Mutating a nanobody against a DUF1902 domain-containing protein

The starting design was a 126-residue nanobody (VHH) with no reliably modelled position on its target, a DUF1902 domain-containing protein. Nothing was measured in a lab: the structures are computed, and each effect was called from the predicted interface.

Target sequence: MKEWEVIFADQKGEPSALLLHAEHCPSEEDAARAIRSHLFPVMDELDLNDFQDRIISPTARWLKEHSGVTITSIHEVP

Starting nanobody: EVQLVESGGGLVQAGDSLRLSCTASGRTLSSDRMAWFRQAPGKEREFVSVIKRTGGSADYADSVRGRFSISADSAKNTVYLQMNSLKPEDTAVYYCAVHEPLGYNTPDSTLYKLHWGQGTQVTVSS

Here is the predicted structure of the unmutated complex.
């Protein structure tokens, strides 16, 4: 069980951090899903499974296009 | 409110060393981690190093691993970044950062706000 830090710019462009617990480095989509759950919790009720086959990182794209939230980096922390 | 003050920046030649300091003041830090980031002109702020003040565990970006060393003095709420073998590519404003918990947790993740200092300029000429 490791800790991973996701650095992202929030809706106003300010740097923010999310700490994730995972055995492997999270993908951009894993990090985006976690960010969405924290910032937009009502969206969990509207999960649209049909889009995942057509787009690489659909949640990360949605965050950027609809809210301006952008993942900047992912790194392991001790 | 937490306040972070970076110091130790300056103009040096390639191959020189610098030691940066960051002191946290104000209310007691709730997070055990302190980090350094840097931002060169026209580039995004990038991770440099992080330390857990308890125990001294540290990690580094690949670009600085082996040249930079982070350490902490918990009695003074201070972290240091020893930068050796400096290169022109290391030129940037260096920022100290701490995490402030926002109180929103899920079982697998915790959201933090990052608090930044004003930064200290490091310029490495060839």
């Amino acid at each position: 069980m490791k800790e991973w830090e996701v650095i992202f710019a929030d809706q106003k462009g300010e740097p923010s951090a999310l700490l994730l617990h995972a055995e492997h480095c999270p993908s951009e989509e894993d990090a985006a899903r976690a960010i969405r759950s924290h910032l937009f919790p009502v969206m969990d009720e509207l999960d649209l499974n049909d889009f995942q086959d057509r787009i690489i990182s659909p949640t990360a794209r949605w965050l950027k296009e609809h809210s301006g939230v952008t993942i900047t980096s992912i790194h392991e922390v001790p | 409110e937490v306040q972070l003050v970076e110091s130790g920046g300056g103009l040096v030649q390639a191959g020189d060393s610098l030691r940066l300091s960051c002191t946290a003041s104000g209310r007691t830090l709730s997070s055990d981690r302190m980090a350094w980031f840097r931002q060169a002109p026209g580039k995004e702020r990038e991770f440099v190093s992080v330390i857990k003040r308890t125990g001294g565990s540290a990690d580094y970006a690949d670009s600085v691993r082996g040249r930079f060393s982070i350490s902490a003095d918990s009695a003074k709420n201070t972290v240091y970044l020893q930068m050796n073998s400096l290169k022109p590519e290391d030129t940037a404003v260096y920022y100290c950062a701490v995490h402030e918990p926002l109180g929103y947790n899920t079982p697998d993740s915790t959201l933090y706000k990052l608090h930044w200092g004003q930064g200290t300029q490091v310029t490495v000429s060839s």

Residues are numbered sequentially along each chain, without an antibody scheme. Every variant carried one mutation in the nanobody and was compared with the parent, meaning the best design up to that point.

S109L, in CDR3, was predicted to bind worse. It replaced a small hydroxyl side chain with a larger hydrophobic one, but neither design settled on the target, so no contacts could explain the difference.

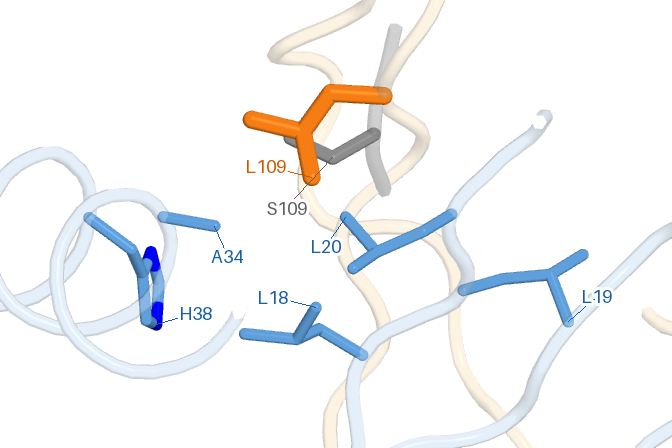
S109L near target L18, L20 and H38, with the old side chain gray, the new one orange and target residues blue, as in all close-ups. Here and below, any dashes link polar atoms that lie close in one sampled model; the discussion ignores those that don't recur across predictions.

L111F, also in CDR3, was expected to hurt. The placement was as uncertain with the aromatic ring as with leucine, leaving the cause unknown.

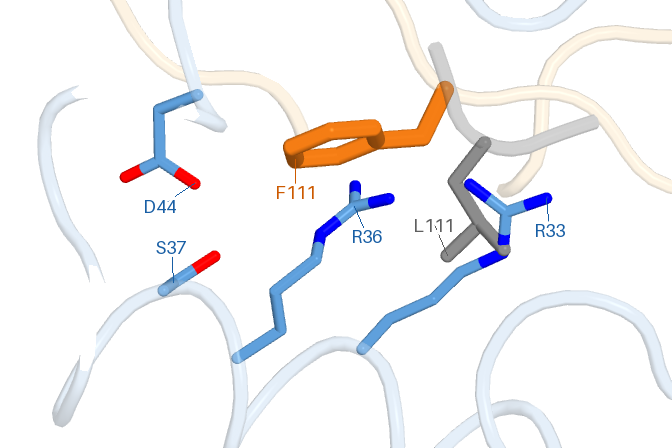
L111F near target R33, R36, S37 and D44, with the old binder laid onto the new pose.

R33L, in CDR1, was predicted to boost binding, and this variant became the parent. The nanobody now took up a well-defined position, with its L33 against target V77. A compact hydrophobic side chain probably suited that nonpolar neighbor better than a long, charged arginine.

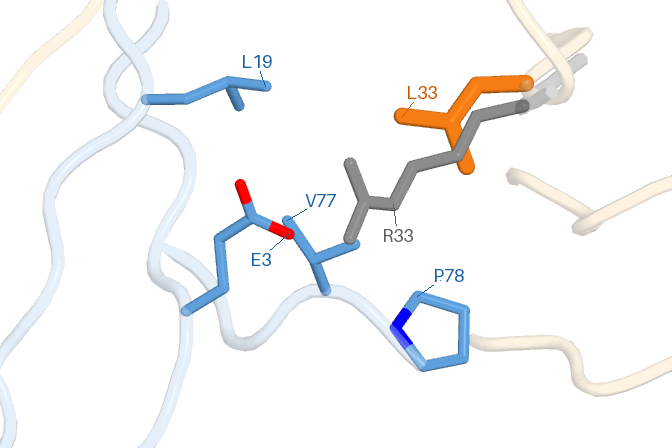
R33L with target E3, L19, V77 and P78.

G103D, in CDR3, was predicted to diminish binding. The glycine had made no consistent contact with the target, yet with aspartate the complex became uncertain again. The loop may need glycine's flexibility, or the acidic target may disfavor more negative charge, but the contacts did not say.

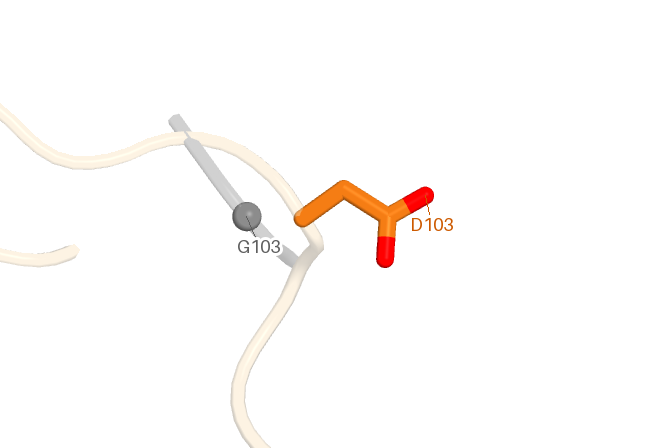
G103D, with no target residue close enough to be drawn.

Y112H, in CDR3, was predicted to bind about as well as the parent and was not kept. Both residues made a backbone-to-backbone hydrogen bond with target A17 and lay against A17 and L19. That bond needs no particular side chain, and the smaller ring apparently covered the same patch adequately.

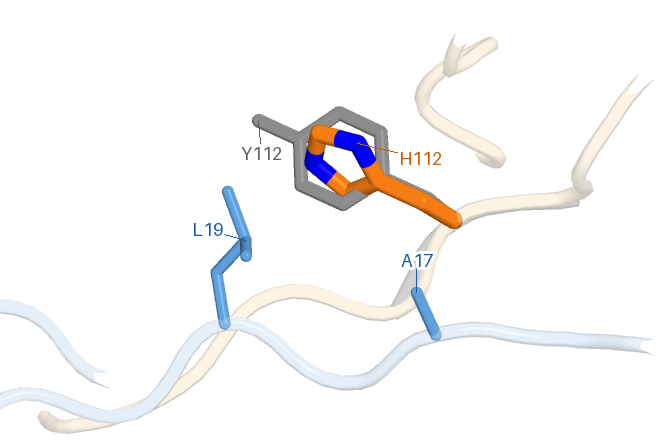
Y112H with target A17 and L19.

The CDR3 mutation T106D was expected to hurt. Threonine had rested against H38, in a target helix, whereas the aspartate variant had no dependable placement. Trading a methyl-bearing side chain for a carboxylate may have spoiled that close fit.

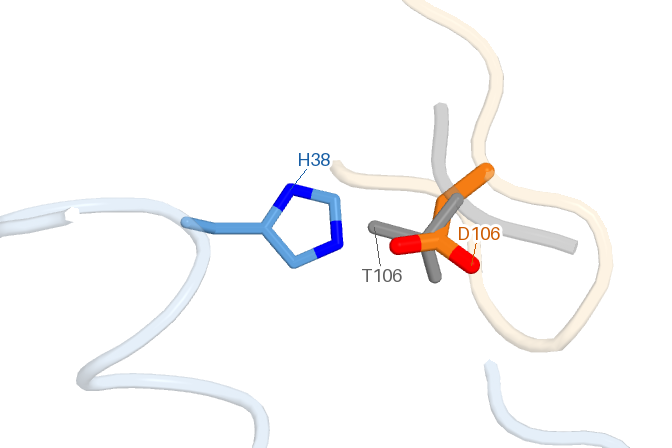
T106D with target H38.

With K52Q, in CDR2, the nanobody was predicted to bind worse. The lysine had lain along P78, the target's last residue, and hydrogen bonded to its backbone. With glutamine, which is shorter and neutral, no clear binding mode remained, suggesting that this end of the target prefers a long, positive side chain.

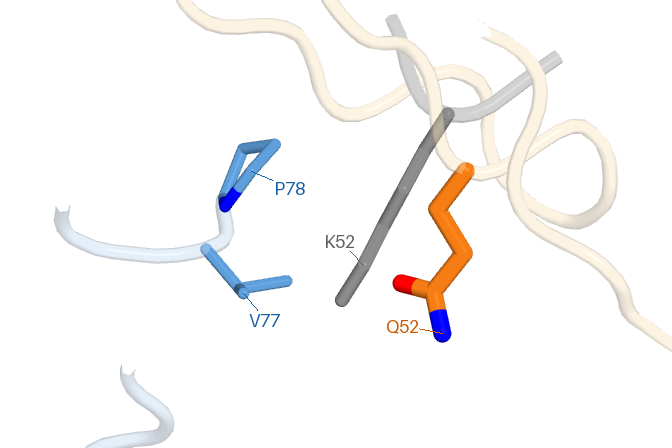
K52Q with target V77 and P78.

H99Y, in CDR3, was predicted to bind better and was carried forward alongside R33L. Histidine had hydrogen bonded to target E5. Tyrosine kept a bond to E5 while also packing against E5 and A17, so it plausibly helped by offering both a donor and a broader ring.

The surrounding interface shifted as well. Nanobody K52 gained a salt bridge to target E3 and contact with V77, and nanobody D59 gained a hydrogen bond to the backbone of target E76. Meanwhile, nanobody L33 and V50 lost their contacts with target V77 and P78, respectively.

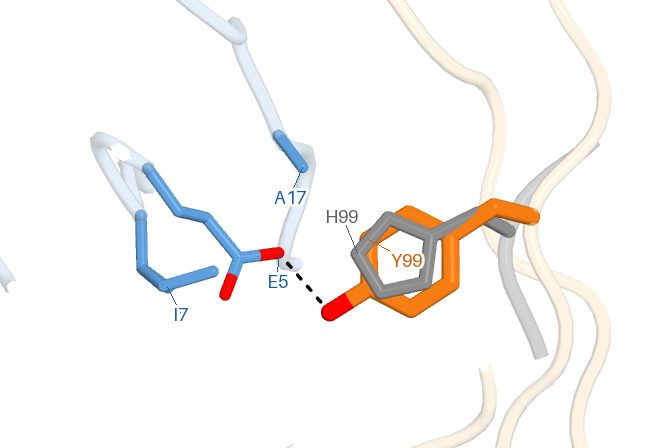
H99Y with target E5, I7 and A17.

Y99R was predicted to diminish binding sharply. Tyrosine's bond to target E5 and its packing on E5 and A17 gave way to an unsettled complex. Arginine can pair with glutamate in principle, but charge was apparently no substitute for a well-fitted ring.

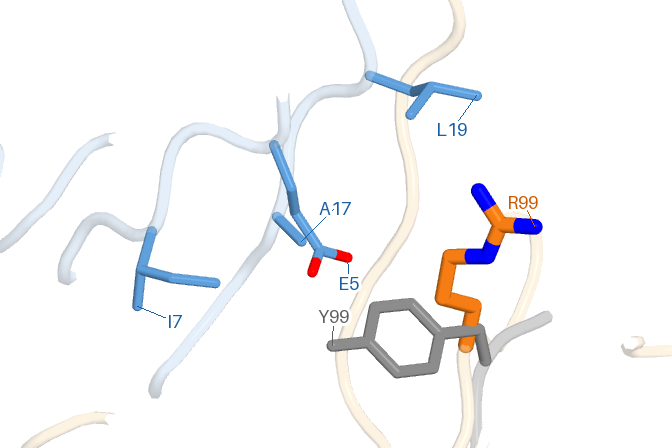
Y99R with target E5, I7, A17 and L19.

S109Y was expected to hurt badly. In the parent, the serine nestled against target L18 and L20 and hydrogen bonded to H38. The tyrosine variant could not be placed with confidence, most likely because the ring was too large for that space.

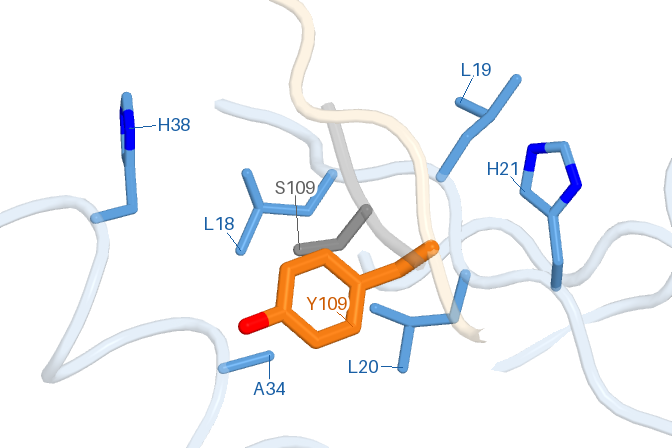
S109Y with target L18, L19, L20, H21, A34 and H38.

S57G, in CDR2, was expected to help, and it joined the parent. Serine had pressed against target P78, while glycine only grazed it. Less contact can be favorable: removing the side chain may have relieved crowding or let the loop adopt an easier backbone shape.

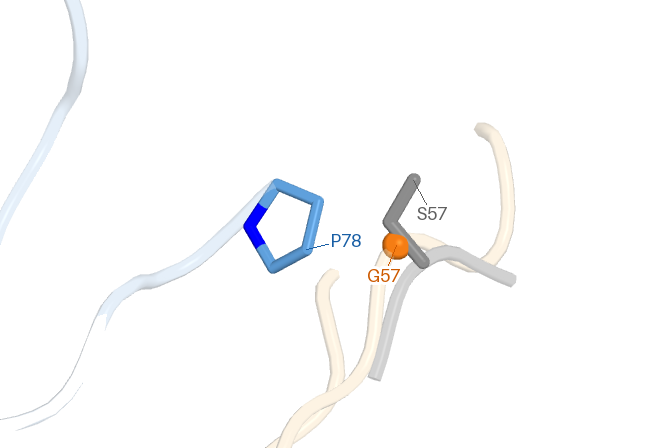
S57G with target P78.

The S109T variant was predicted to bind far worse. Threonine retained serine's packing on target L18 and L20 and its hydrogen bond to H38, so the losses showed up elsewhere. Nanobody F47 came off target I7, and nanobody D59 lost both its packing and its hydrogen bond with target E76. One extra methyl group in a tight spot may have been enough to nudge the whole nanobody.

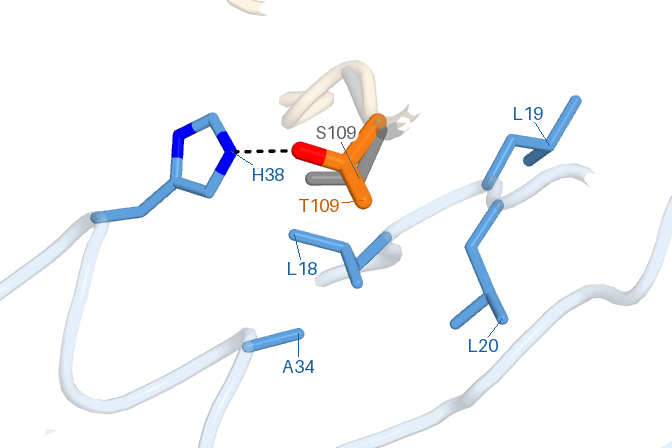
S109T with target L18, L19, L20, A34 and H38.

T110I, next along CDR3, left predicted binding essentially unchanged and was not adopted. Either residue made a backbone-to-backbone hydrogen bond with target L19, which probably explains the tolerance. Nanobody Y104 picked up a contact with target P41, to no evident benefit.

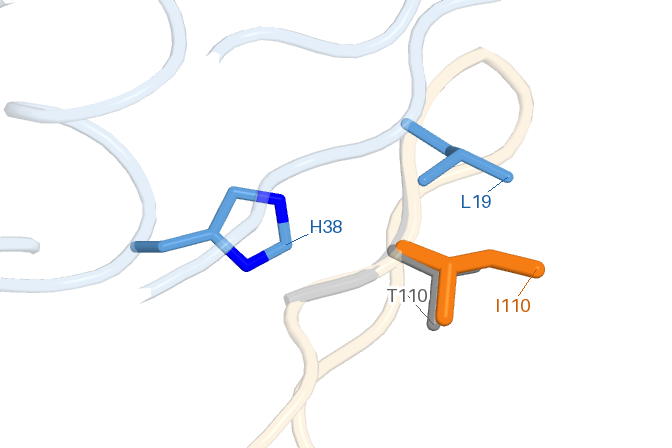
T110I with target L19 and H38.

G57A was predicted to diminish binding greatly. Where glycine had scarcely reached target P78, alanine packed against it, as serine had. Both side chains fared worse than none, which points to a need for clearance or for glycine's backbone freedom.

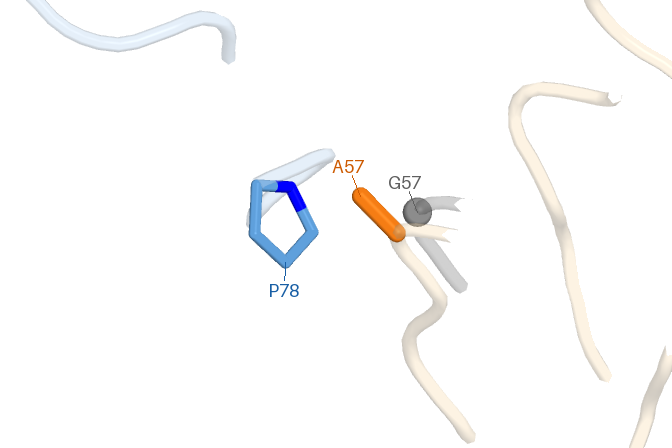
G57A with target P78.

S109F was expected to hurt severely. Serine's snug contacts with target L18, L20 and H38 were replaced by an ill-defined complex. Leucine, tyrosine, threonine and phenylalanine had now all done worse than serine, and since threonine kept the hydroxyl, size was the likeliest shared problem.

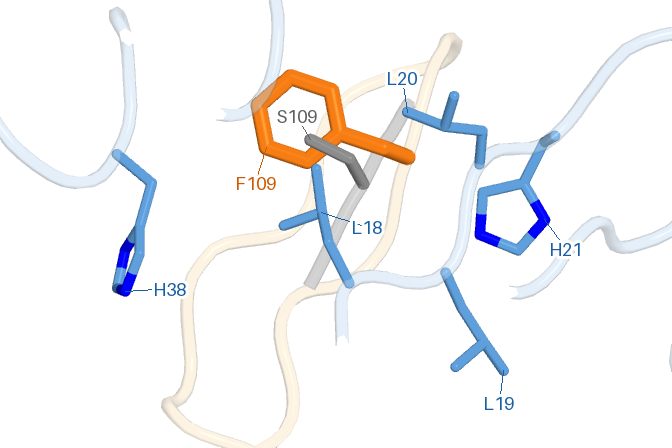
S109F with target L18, L19, L20, H21 and H38.

Y99L was predicted to bind much worse. Leucine still touched target A17 but gave up the hydrogen bond and packing with E5. Nanobody V50 gained contact with E5, while nanobody L114 lost target P15. Hydrophobic bulk alone seemed insufficient beside a carboxylate that needed a partner.

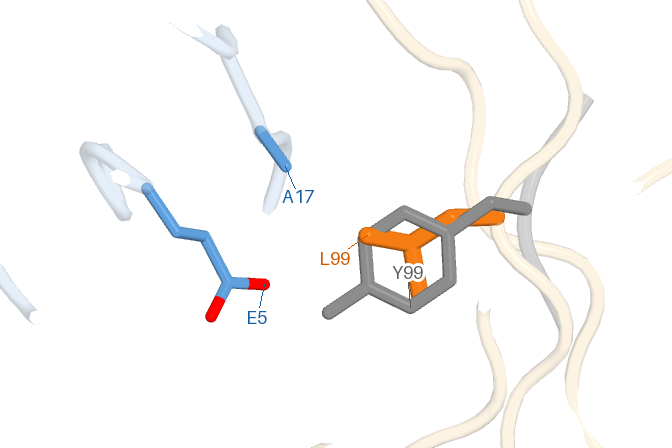
Y99L with target E5 and A17.

D59S, at the end of CDR2, was predicted to boost binding and was kept. Aspartate had packed on target H75 and E76 and hydrogen bonded to the E76 backbone, and serine retained only the hydrogen bond. The likely gain was the removal of a negative charge from beside a glutamate while preserving the polar link.

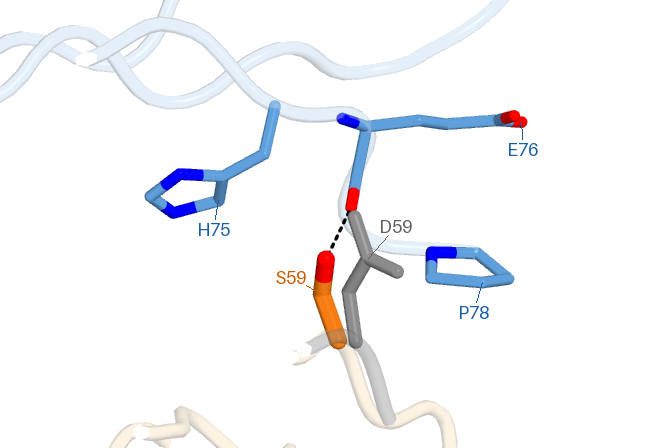
D59S with target H75, E76 and P78.

Y99W was expected to hurt considerably. Tyrosine's contacts with target E5 and A17 gave way to a complex with no trustworthy arrangement. Tryptophan is aromatic and can donate a hydrogen bond, but it is wider and holds its donor in a different place, so it probably could not match the geometry.

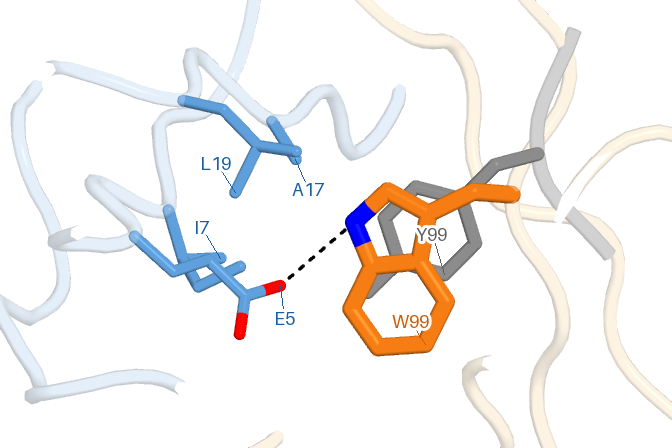
Y99W with target E5, I7, A17 and L19.

The best design overall was R33L/S57G/D59S/H99Y. It had a confidently modelled interface and was predicted to bind far better than the start.

Final nanobody: EVQLVESGGGLVQAGDSLRLSCTASGRTLSSDLMAWFRQAPGKEREFVSVIKRTGGGASYADSVRGRFSISADSAKNTVYLQMNSLKPEDTAVYYCAVYEPLGYNTPDSTLYKLHWGQGTQVTVSS

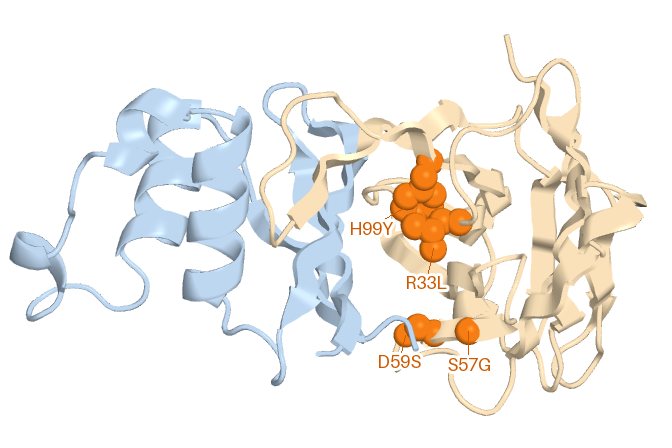
The whole final complex, with the target pale blue, the nanobody pale orange and side chains that differ from the start as orange spheres.

For this target, the predictions favor a CDR3 that runs along an exposed strand edge, with the backbones of nanobody D108, T110 and Y112 bonded to those of target H21, L19 and A17. Positions 110 and 112 each tolerated the substitution tried. Position 109 appears to need something as small as serine to fit against target L18 and L20 and bond to H38. Position 99 did best with tyrosine, which both bonded to target E5 and covered A17.

Around that core, the modelled interface rests largely on nonpolar packing. Nanobody L33 ended up on target L19, L111 on F8, L18 and H38, T106 on H38, and L114 on P15 and S16. The framework contributed too, although it was never mutated: nanobody F37 and F47 lay on target I7, and F37, R45 and W116 on P15. In CDR2, the predictions favor lysine at 52 to pair with target E3, glycine at 57 near P78, and neutral serine at 59 to bond to the E76 backbone.

They argue against anything larger at 109, a side chain at 57, arginine at 33, glutamine at 52, aspartate at 59, 103 or 106, and arginine, leucine or tryptophan at 99. More contact was not consistently better in these models, and two of the four retained mutations worked with less of it.